Mutations in a minibinder against a proteasome alpha subunit

The target was proteasome subunit alpha from the Patescibacteria group.

Target sequence: MRVYTHFDNIALAPIRELVASMPRPLNGVVNLSSWHGTTIAAFLVDNGRSIVAVSDGKVSEGQLLYAASLDFPKVIEVDRSTVMLIAGAAGFAVLYSKILKNWVETMERVREERLSARAKVNMLSRILRESLPLAASGFPVVAILATFDKRKGARIFLFTPDGSNVRRKTYAILGSGKVSEASLLDNWRADMSREEGIGYAKKLIRTAAQLDTATGGQIFIKVLDENGVESVDGGRASE

Starting binder sequence: SEEEKQAEKWLEWFERIVIKRFKKKKGKKGKKISKWEQFLNEALFLVLKELKEYFKKEGDDKNVKKADYLKNLLLKM

Predicted starting complex, target first:
Amino acid sequence: MRVYTHFDNIALAPIRELVASMPRPLNGVVNLSSWHGTTIAAFLVDNGRSIVAVSDGKVSEGQLLYAASLDFPKVIEVDRSTVMLIAGAAGFAVLYSKILKNWVETMERVREERLSARAKVNMLSRILRESLPLAASGFPVVAILATFDKRKGARIFLFTPDGSNVRRKTYAILGSGKVSEASLLDNWRADMSREEGIGYAKKLIRTAAQLDTATGGQIFIKVLDENGVESVDGGRASE
Amino acid sequence: SEEEKQAEKWLEWFERIVIKRFKKKKGKKGKKISKWEQFLNEALFLVLKELKEYFKKEGDDKNVKKADYLKNLLLKM
């Protein structure tokens, strides 16, 4: 329908303006795997009825590895049934999260109907695909969507900077802390309680911070279930 | 260094887009910017803040001042 295409074009305009203003991209000179400084993870708990989403708060940019912030939230409520976790180039990651959140709000208002998880996944893939020239120029963004759908239940989707996505059956972990994944997530269990899951989320970030100087700061935790999104105080990575 | 050359290229890119956007806003005096325009300004501000910190660490006062100037233009929009 032309009306829905119009709202898509409005939402994507900021990315298209950025891309149109770029100098011609040269062959990637600096490390294109610039996932330095961030650990984000999402995993099922309560036998698949809930999702725990966690991030650190430290912001670093690829080869510009500075502790720009220790309290930067990377776990963002998109709506009452969707949480987006972001990593990579912080400024553009925030832009993409705001575009998605406001596009969802607009579309649900216009349609007078909730969007499916698949619709939100498809739009995020499109946002990232439209931004591919930015990623190739040194500003990649990776993301995890944690979703709850009454028909489909709790689901987790992992996104790469080219806009590809894959559903994860149990958990996803991304960013510079991924190197510790096997050692940290061996203890993941489907029947973990909400409280056990929150405890493991804190352990994941604290361990990642010990192994990676680019992970640190405040721990941000959100829990998503059929009732919505709850923010939980995670404390700090170096406590 | 190669990292500093790359950061200077990024600063030139963001300079072009910030100045173009600032000139466009002045041509539309009195008009309120859209929510979407505000999101882009906020993203550019964050990226310029990170570039400023990089140049500050490198002792490149000229590019620190340029990054600050561009951040201030964004605040006026």
């Amino acid at each position: 329908m032309r009306v829905y295409t119009h709202f898509d074009n409005i939402a994507l305009a900021p990315i298209r303006e950025l891309v149109a203003s770029m100098p011609r991209p040269l062959n990637g000179v600096v490390n294109l795997s610039s996932w330095h400084g961030t650990t984000i993870a999402a995993f099922l708990v309560d036998n698949g009825r809930s999702i725990v989403a966690v991030s650190d708060g430290k912001v670093s940019e690829g080869q510009l590895l500075y502790a720009a912030s220790l309290d930067f939230p990377k776990v963002i409520e998109v709506d009452r049934s969707t949480v987006m976790l972001i990593a990579g180039a912080a400024g553009f990651a925030v832009l993409y999260s705001k575009i998605l959140k406001n596009w969802v709000e607009t579309m649900e208002r216009v349609r007078e109907e909730r969007l499916s998880a698949r619709a939100k996944v498809n739009m995020l893939s499109r946002i990232l695909r439209e931004s591919l020239p930015l990623a190739a120029s040194g500003f990649p963004v990776v993301a995890i969507l944690a979703t709850f759908d009454k028909r489909k239940g709790a689901r987790i989707f992992l996104f790469t900077p080219d806009g590809s996505n894959v559903r994860r059956k149990t958990y996803a972990i991304l960013g510079s802390g991924k190197v510790s994944e096997a050692s940290l997530l061996d203890n993941w269990r489907a029947d973990m309680s909400r409280e056990e899951g929150i405890g493991y989320a804190k352990k994941l970030i604290r361990t990642a911070a010990q192994l990676d100087t680019a992970t640190g700061g405040q721990i941000f935790i959100k829990v998503l279930d059929e009732n919505g999104v709850e923010s939980v105080d995670g404390g700090r990575a170096s406590e | 260094s190669e990292e500093e050359k790359q950061a200077e290229k990024w600063l030139e890119w963001f300079e072009r887009i910030v100045i173009k956007r600032f000139k466009k806003k002045k041509g539309k005096k009195g008009k309120k910017i859209s929510k979407w325009e505000q999101f882009l300004n906020e993203a550019l501000f964050l990226v310029l803040k990170e570039l400023k910190e990089y140049f500050k660490k490198e002792g490149d006062d000229k590019n620190v001042k340029k990054a600050d100037y561009l951040k201030n233009l964004l605040l006026k929009m």

All structures and outcomes described here were predicted by computation and judged at the binding interface, not measured.

Once tyrosine was put in place of the binder's Phe39 and glutamine in place of Glu53, the predicted interaction with the target was undermined. Both positions lay on helix 2. Tyr39 kept the phenylalanine's contacts with target Lys98 and Asn102 and added a hydrogen bond to the latter, while Gln53 settled against target Tyr66, which the glutamate had only grazed. These apparent gains did not explain the setback. The starting design remained the parent sequence, the best so far and the basis for the next round.

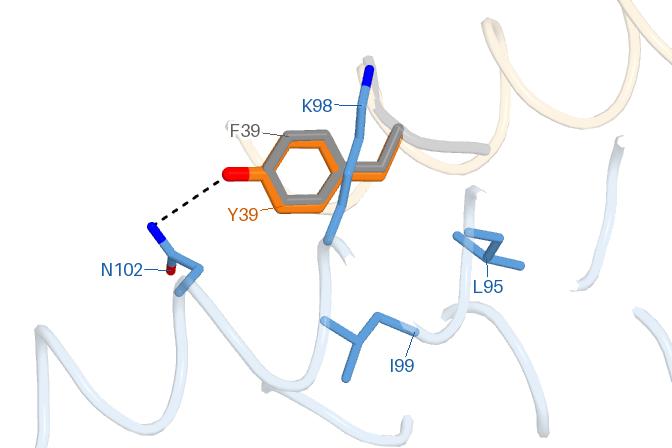
Tyrosine (orange) in place of binder Phe39 (gray), with target Leu95, Lys98, Ile99 and Asn102 in blue. The close-ups each come from a single predicted structure, whose polar contacts are dashed; some don't hold up in repeat predictions, and the text doesn't count them.

Glutamate in place of both Arg16 and Leu40 was a probable impairment, and a large one. Arg16 on helix 1 had only brushed target Ser21 and Pro23, whereas Leu40 on helix 2 had rested against target Pro14, Glu17 and Leu18. The mutant could not be placed on the target with confidence. A negative charge in a largely nonpolar patch, next to the target's own glutamate, was a plausible cause, although the mutations were not tested separately.

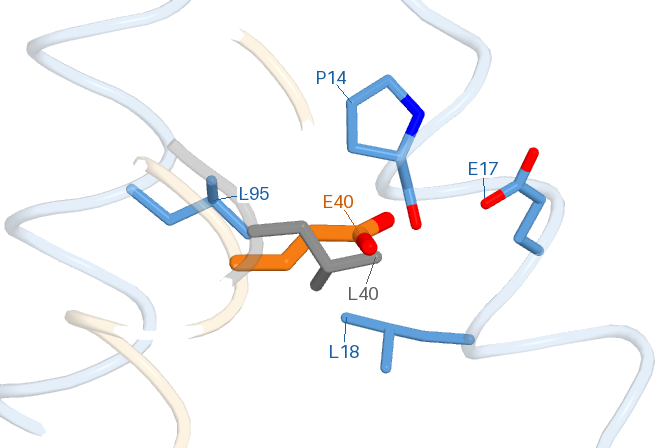
Glutamate in place of binder Leu40, with target Pro14, Glu17, Leu18 and Leu95.

The predicted affinity conferred by glutamate in place of Lys56 exceeded that of the parent sequence. Neither side chain at this helix 2 position made a steady contact with the target, so the contacts offered no explanation. The charge reversal may have acted indirectly, through the binder's overall electrostatics or the way it sat on the target. Glu56 was carried forward.

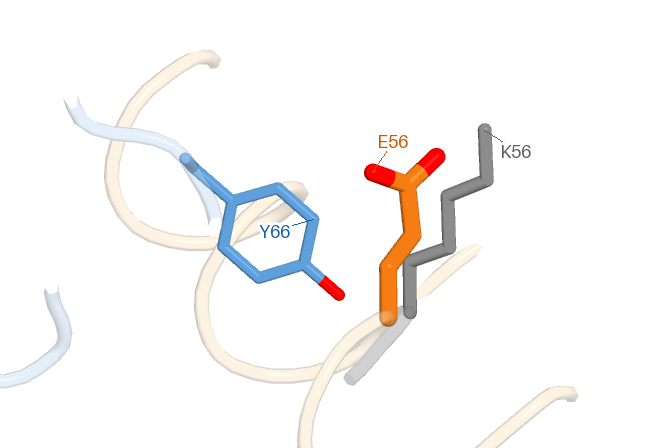
Glutamate in place of binder Lys56, with target Tyr66.

What tyrosine in place of Glu50 and asparagine in place of Lys57 did to modelled binding was weaken it greatly. On helix 2, Glu50 had skimmed target Trp35, and the tyrosine made similarly faint contact with target Phe72 and Ala90. Position 57 had no steady partner in either this parent or the mutant. The binder shifted, and on helix 1 its Gln6 left target Val30 and its Trp10 left target Leu32. The bulky ring may have been hard to accommodate, but neither mutation could be blamed alone.

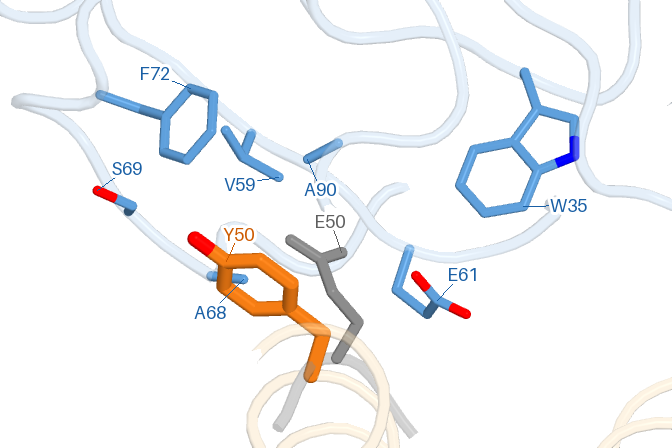
Tyrosine in place of binder Glu50, with target residues including Trp35, Phe72 and Ala90.

Once asparagine was put in place of Val47, the computed interaction was strengthened. This helix 2 residue lay against target Phe92 both before and after. The differences appeared on helix 1, where binder Trp13 took over from Phe14 in contacting target Phe92, and binder Arg16 came to rest on target Pro23. Exchanging a branched, nonpolar side chain for a small polar one may have let the neighbouring helix sit more favorably. Asn47 joined Glu56 in the parent sequence.

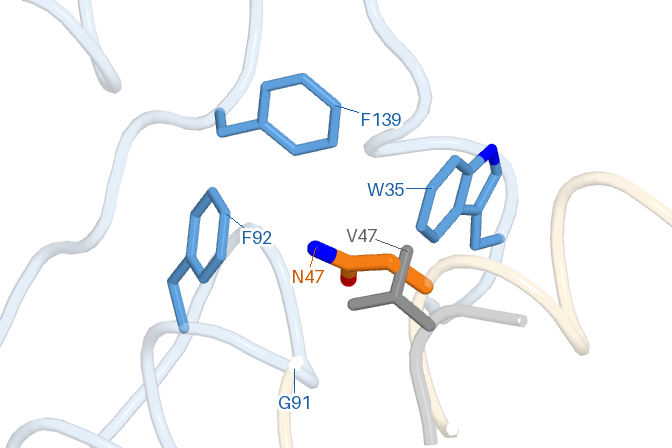
Asparagine in place of binder Val47, with target Trp35, Gly91, Phe92 and Phe139.

Alanine in place of Trp10 was a probable impairment. From helix 1, the tryptophan had spread across target Leu26, Val30, Leu32 and Phe139 and formed a hydrogen bond to the backbone of target Ser137. Alanine kept only a glancing contact with Phe139. Binder Glu3 also lost target Val30, although binder Asn47 gained a hydrogen bond to the backbone of target Gly91. In this parent, the ring's coverage of nonpolar target surface seemed to be worth more than the contacts gained elsewhere.

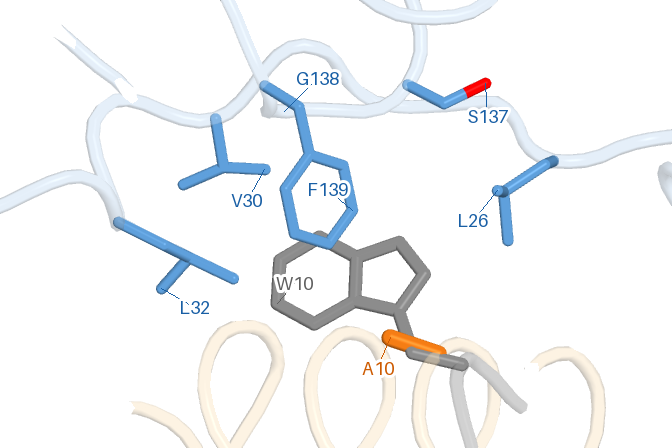
Alanine in place of binder Trp10, with target Leu26, Val30, Leu32, Ser137 and Phe139.

The expected affinity with leucine in place of Phe39 and methionine in place of Leu51 trailed far behind that of the parent sequence. Leu39 still reached target Lys98 but no longer Asn102. Further along helix 2, Met51 grazed target Leu32, as the leucine had, and also Trp35. The binder moved, separating its Trp13 from target Phe139 and its Arg16 from target Pro23. The broad face of phenylalanine may have helped seat the helix, though the methionine could also have contributed to the loss.

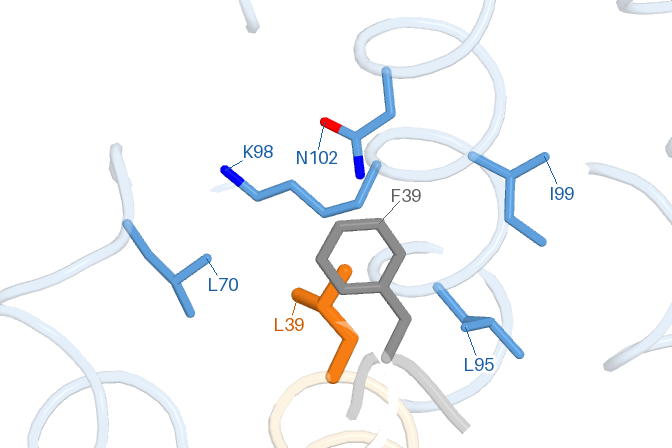
Leucine in place of binder Phe39, with target Leu95, Lys98, Ile99 and Asn102.

What tryptophan in place of Glu3 and arginine in place of Leu40 did to predicted binding was weaken it severely. Near the start of helix 1, Trp3 kept the contact with target Val30 and added Asn31 and Leu32. Arg40 stayed on target Pro14 and formed a salt bridge with target Glu17, but gave up Leu18. The pose changed, and binder Trp13 lost target Phe92. Designs with either charge at position 40 had now fared badly, which suggested a need for a nonpolar side chain there, although each had carried a second mutation.

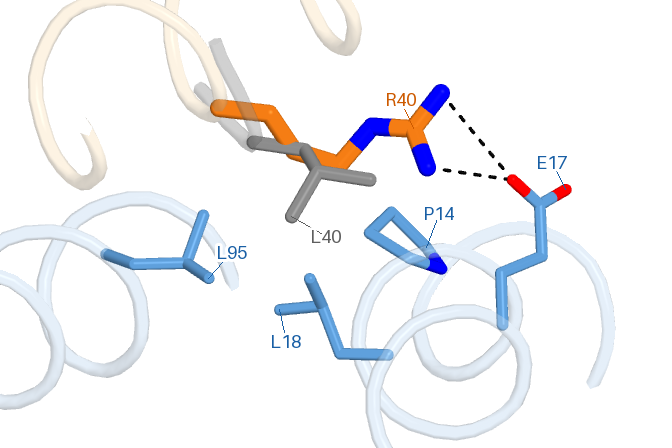
Arginine in place of binder Leu40, with target Pro14, Glu17, Leu18 and Leu95.

Once phenylalanine was put in place of Tyr54, the modelled interaction was undermined. In the parent sequence this helix 2 tyrosine had no steady target contact. Without its hydroxyl, the ring leaned on target Leu32 and the binder repositioned. Binder Gln6 gained contacts with target Leu26 and Ser137, but binder Trp13 came away from target Phe92 and Leu134. The new nonpolar contact may have favored a pose in which that tryptophan fitted less well.

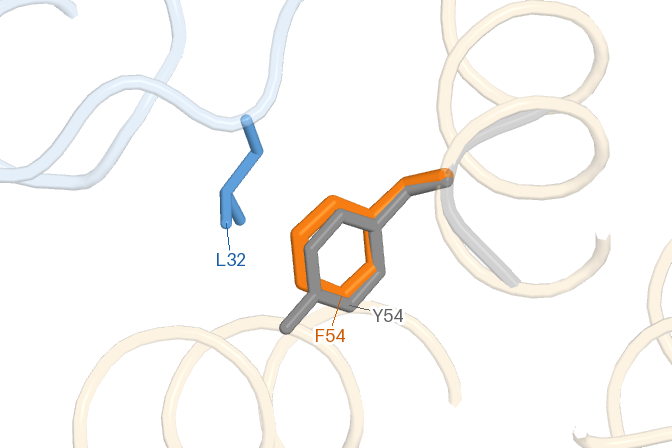
Phenylalanine in place of binder Tyr54, with target Leu32 and the old binder laid onto the new pose.

Valine in place of Leu44 probably impaired the design. The leucine, on helix 2, had just reached target Leu18, and the shorter valine had no steady partner. On helix 1, Ile17 lost target Leu18, Arg16 lost target Pro23, and Trp10 lost its hydrogen bond to target Ser137. Leu44 may therefore have supported the residues around it, a job less suited to valine, which is also a poorer helix former.

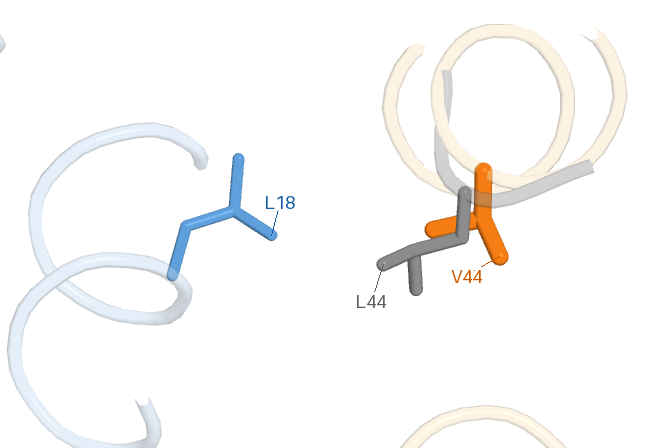
Valine in place of binder Leu44, with target Leu18.

The computed affinity conferred by tyrosine in place of Phe45 roughly equalled that of the parent sequence. The phenylalanine on helix 2 had touched target Tyr66, whereas the tyrosine made no lasting contact, and binder Gln6 and Trp10 both slipped off target Val30. Those contacts apparently counted for little here. The mutation was not kept.

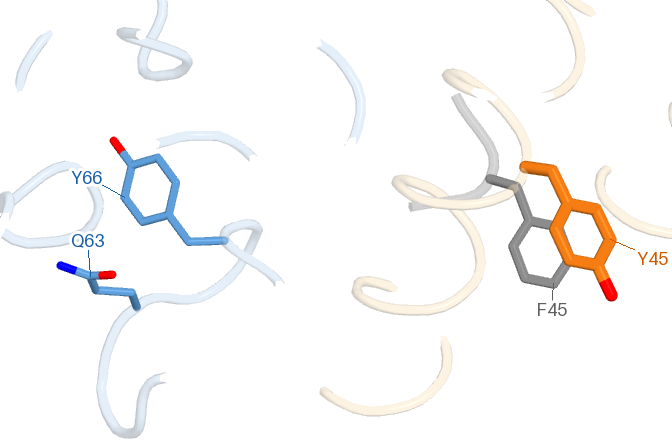
Tyrosine in place of binder Phe45, with target Gln63 and Tyr66.

What valine in place of Trp13 did to predicted binding was weaken it sharply. This helix 1 tryptophan had nestled among target Leu18, Ser21, Met22, Pro23, Leu26, Phe92, Leu134 and Phe139, with a hydrogen bond to Ser21. Valine retained only Met22, Pro23 and Phe139. The binder shifted, and its Glu3, Gln6 and Trp10 all left target Val30. Although binder Phe14 regained target Phe92, that seemed a poor substitute for a large ring that both filled a hydrophobic pocket and could donate a hydrogen bond.

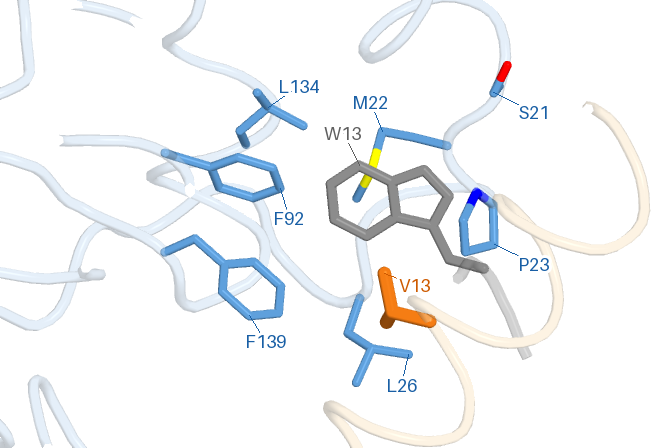
Valine in place of binder Trp13, with target Ser21, Met22, Pro23, Phe92, Leu134 and Phe139.

Once leucine was put in place of Gln6, the predicted interaction was badly undermined. Both side chains reached from helix 1 to target Val30, but leucine could not reproduce the glutamine's hydrogen bond to the backbone of target Asn27. Further along the helix, Trp13 lost target Phe92, Ile17 lost target Ser21, and Arg21 lost its salt bridge with target Glu17. The polar amide may have helped hold helix 1 in position in this parent.

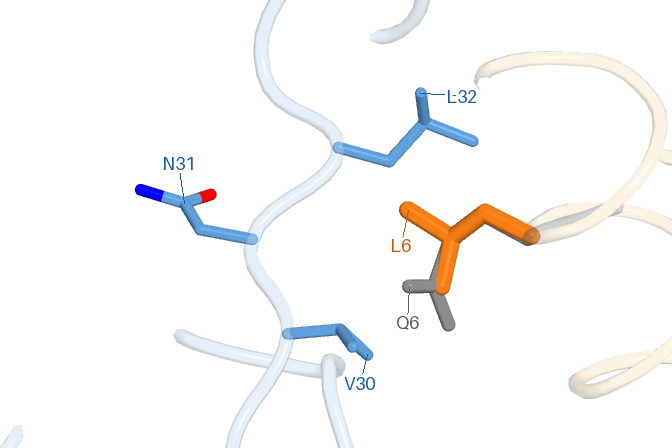
Leucine in place of binder Gln6, with target Val30, Asn31 and Leu32 and the old binder laid onto the new pose.

Lysine in place of Glu50 was a probable and severe impairment. Faint contacts with target Trp35 and Ala90 gave way to faint ones with target Val59, Ser60 and Glu61. The pose moved, costing binder Trp10 its hydrogen bond to target Ser137 and binder Trp13 its contact with target Phe92. Both designs that replaced Glu50 had shifted and fared much worse, so its charge or size may have helped orient the binder despite so little direct contact.

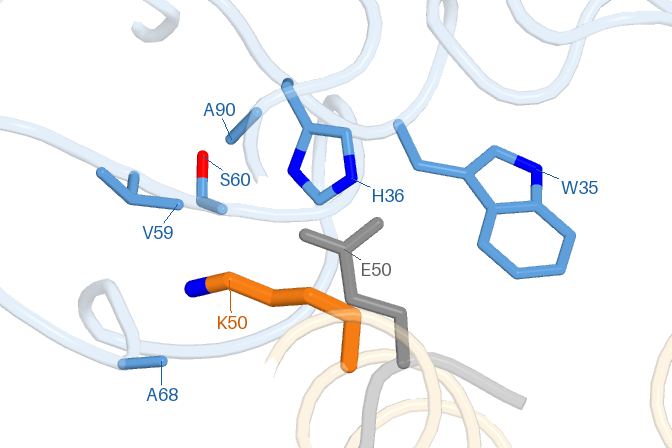
Lysine in place of binder Glu50, with target residues including Trp35, Val59, Ser60 and Ala90.

The modelled affinity conferred by tyrosine in place of Trp36 and isoleucine in place of Leu46 exceeded that of the parent sequence. Near the start of helix 2, Tyr36 kept the tryptophan's contacts with target Ile10, Ala11, Pro14, Ile99 and Asn102, and added hydrogen bonds to Asn102 and the backbone of target Trp103. Ile46 sat on target Gly91 and Val94, as leucine had. Binder Phe39 gained target Ile99, while binder Lys35 lost its hydrogen bond to Asn102. An aromatic ring tipped with a hydroxyl plausibly suited this partly polar site, but the gain belonged to the pair, and both mutations were carried forward.

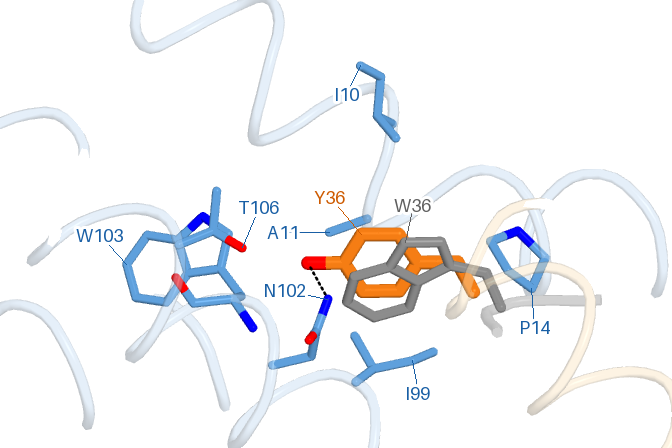
Tyrosine in place of binder Trp36, with target Ile10, Ala11, Pro14, Ile99, Asn102 and Trp103.

What alanine in place of Trp10 and histidine in place of Arg16 did to computed binding was leave it about as it was. In the new parent, Trp10 lay against target Leu64, Leu65 and Phe139 and bonded to the backbone of Ser137, whereas alanine merely brushed Phe139. His16 rested on target Ser21 without the arginine's hydrogen bond to its backbone. On helix 2, Leu40 gained target Glu17, and Ala43 and Asn47 engaged target Gly91. These gains may have offset the missing ring, whose removal had been costly in the earlier parent. Neither mutation was kept.

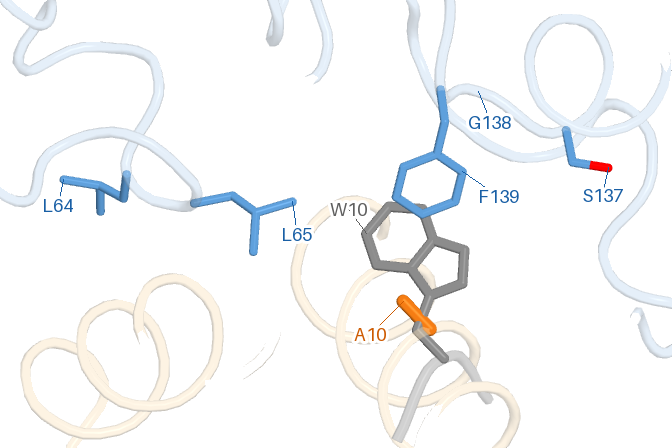
Alanine in place of binder Trp10, with target Leu64, Leu65, Ser137 and Phe139.

Once histidine alone was put in place of Arg16, the predicted interaction was preserved much as in the parent sequence. The hydrogen bond to the backbone of target Ser21 became a light touch, binder Trp13 gained target Leu26, and binder Lys35 left target Asn102. Histidine brought no clear benefit by itself, so the tolerance of alanine at position 10 more likely reflected the changed parent than a rescue by His16. Arg16 stayed.

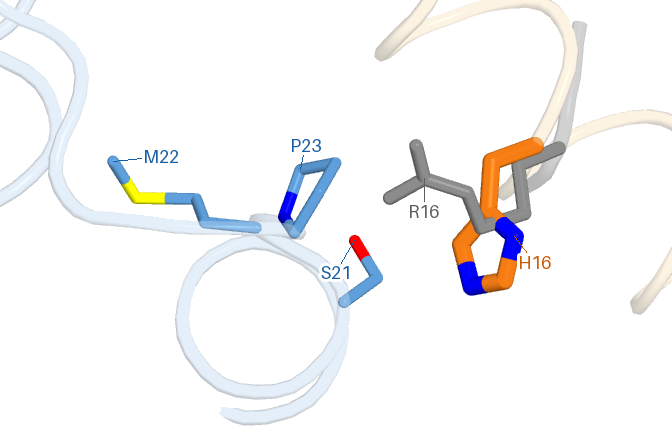
Histidine in place of binder Arg16, with target Ser21, Met22 and Pro23.

The best design overall carried tyrosine in place of Trp36, isoleucine in place of Leu46, asparagine in place of Val47 and glutamate in place of Lys56. It was predicted to bind far better than the starting design, and its interface was modelled with confidence.

Final binder sequence: SEEEKQAEKWLEWFERIVIKRFKKKKGKKGKKISKYEQFLNEALFINLKELKEYFEKEGDDKNVKKADYLKNLLLKM

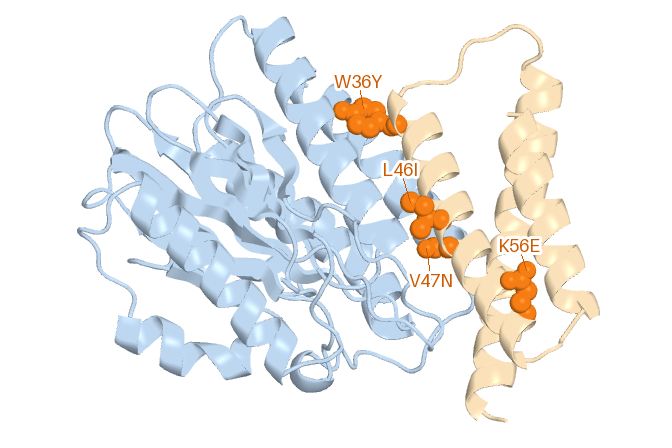
The whole final complex, with the target in pale blue, the binder in pale orange and the side chains that differ from the start as orange spheres.

On the binder's helix 1, the predictions favored tryptophan at position 13, filling the pocket formed by target Leu18, Met22, Pro23, Phe92, Leu134 and Phe139 and bonding to Ser21. Glutamine was preferred to leucine at position 6, the value of Trp10 appeared to depend on the parent, and position 16 accepted histidine. Binder Ile17 and the salt bridge from binder Arg21 to target Glu17 were part of the final interface but were never tested by mutation.

On helix 2, the predictions favored a hydrogen-bonding aromatic at position 36 beside target Asn102 and Trp103, phenylalanine at 39 against target Lys98, leucine at 40 against target Pro14 and Leu18, and an aliphatic side chain at 46 over target Gly91 and Val94, all inferred from paired mutations. Single mutations supported Leu44, Asn47, Glu50, Tyr54 and Glu56, even though these binder residues made little or no direct contact. The changes to avoid, on these predictions, were shrinking Trp13 or Leu44, replacing Glu50, probably placing a charge at position 40, and gaining contacts at the edge of the interface at the expense of the fit of Trp13.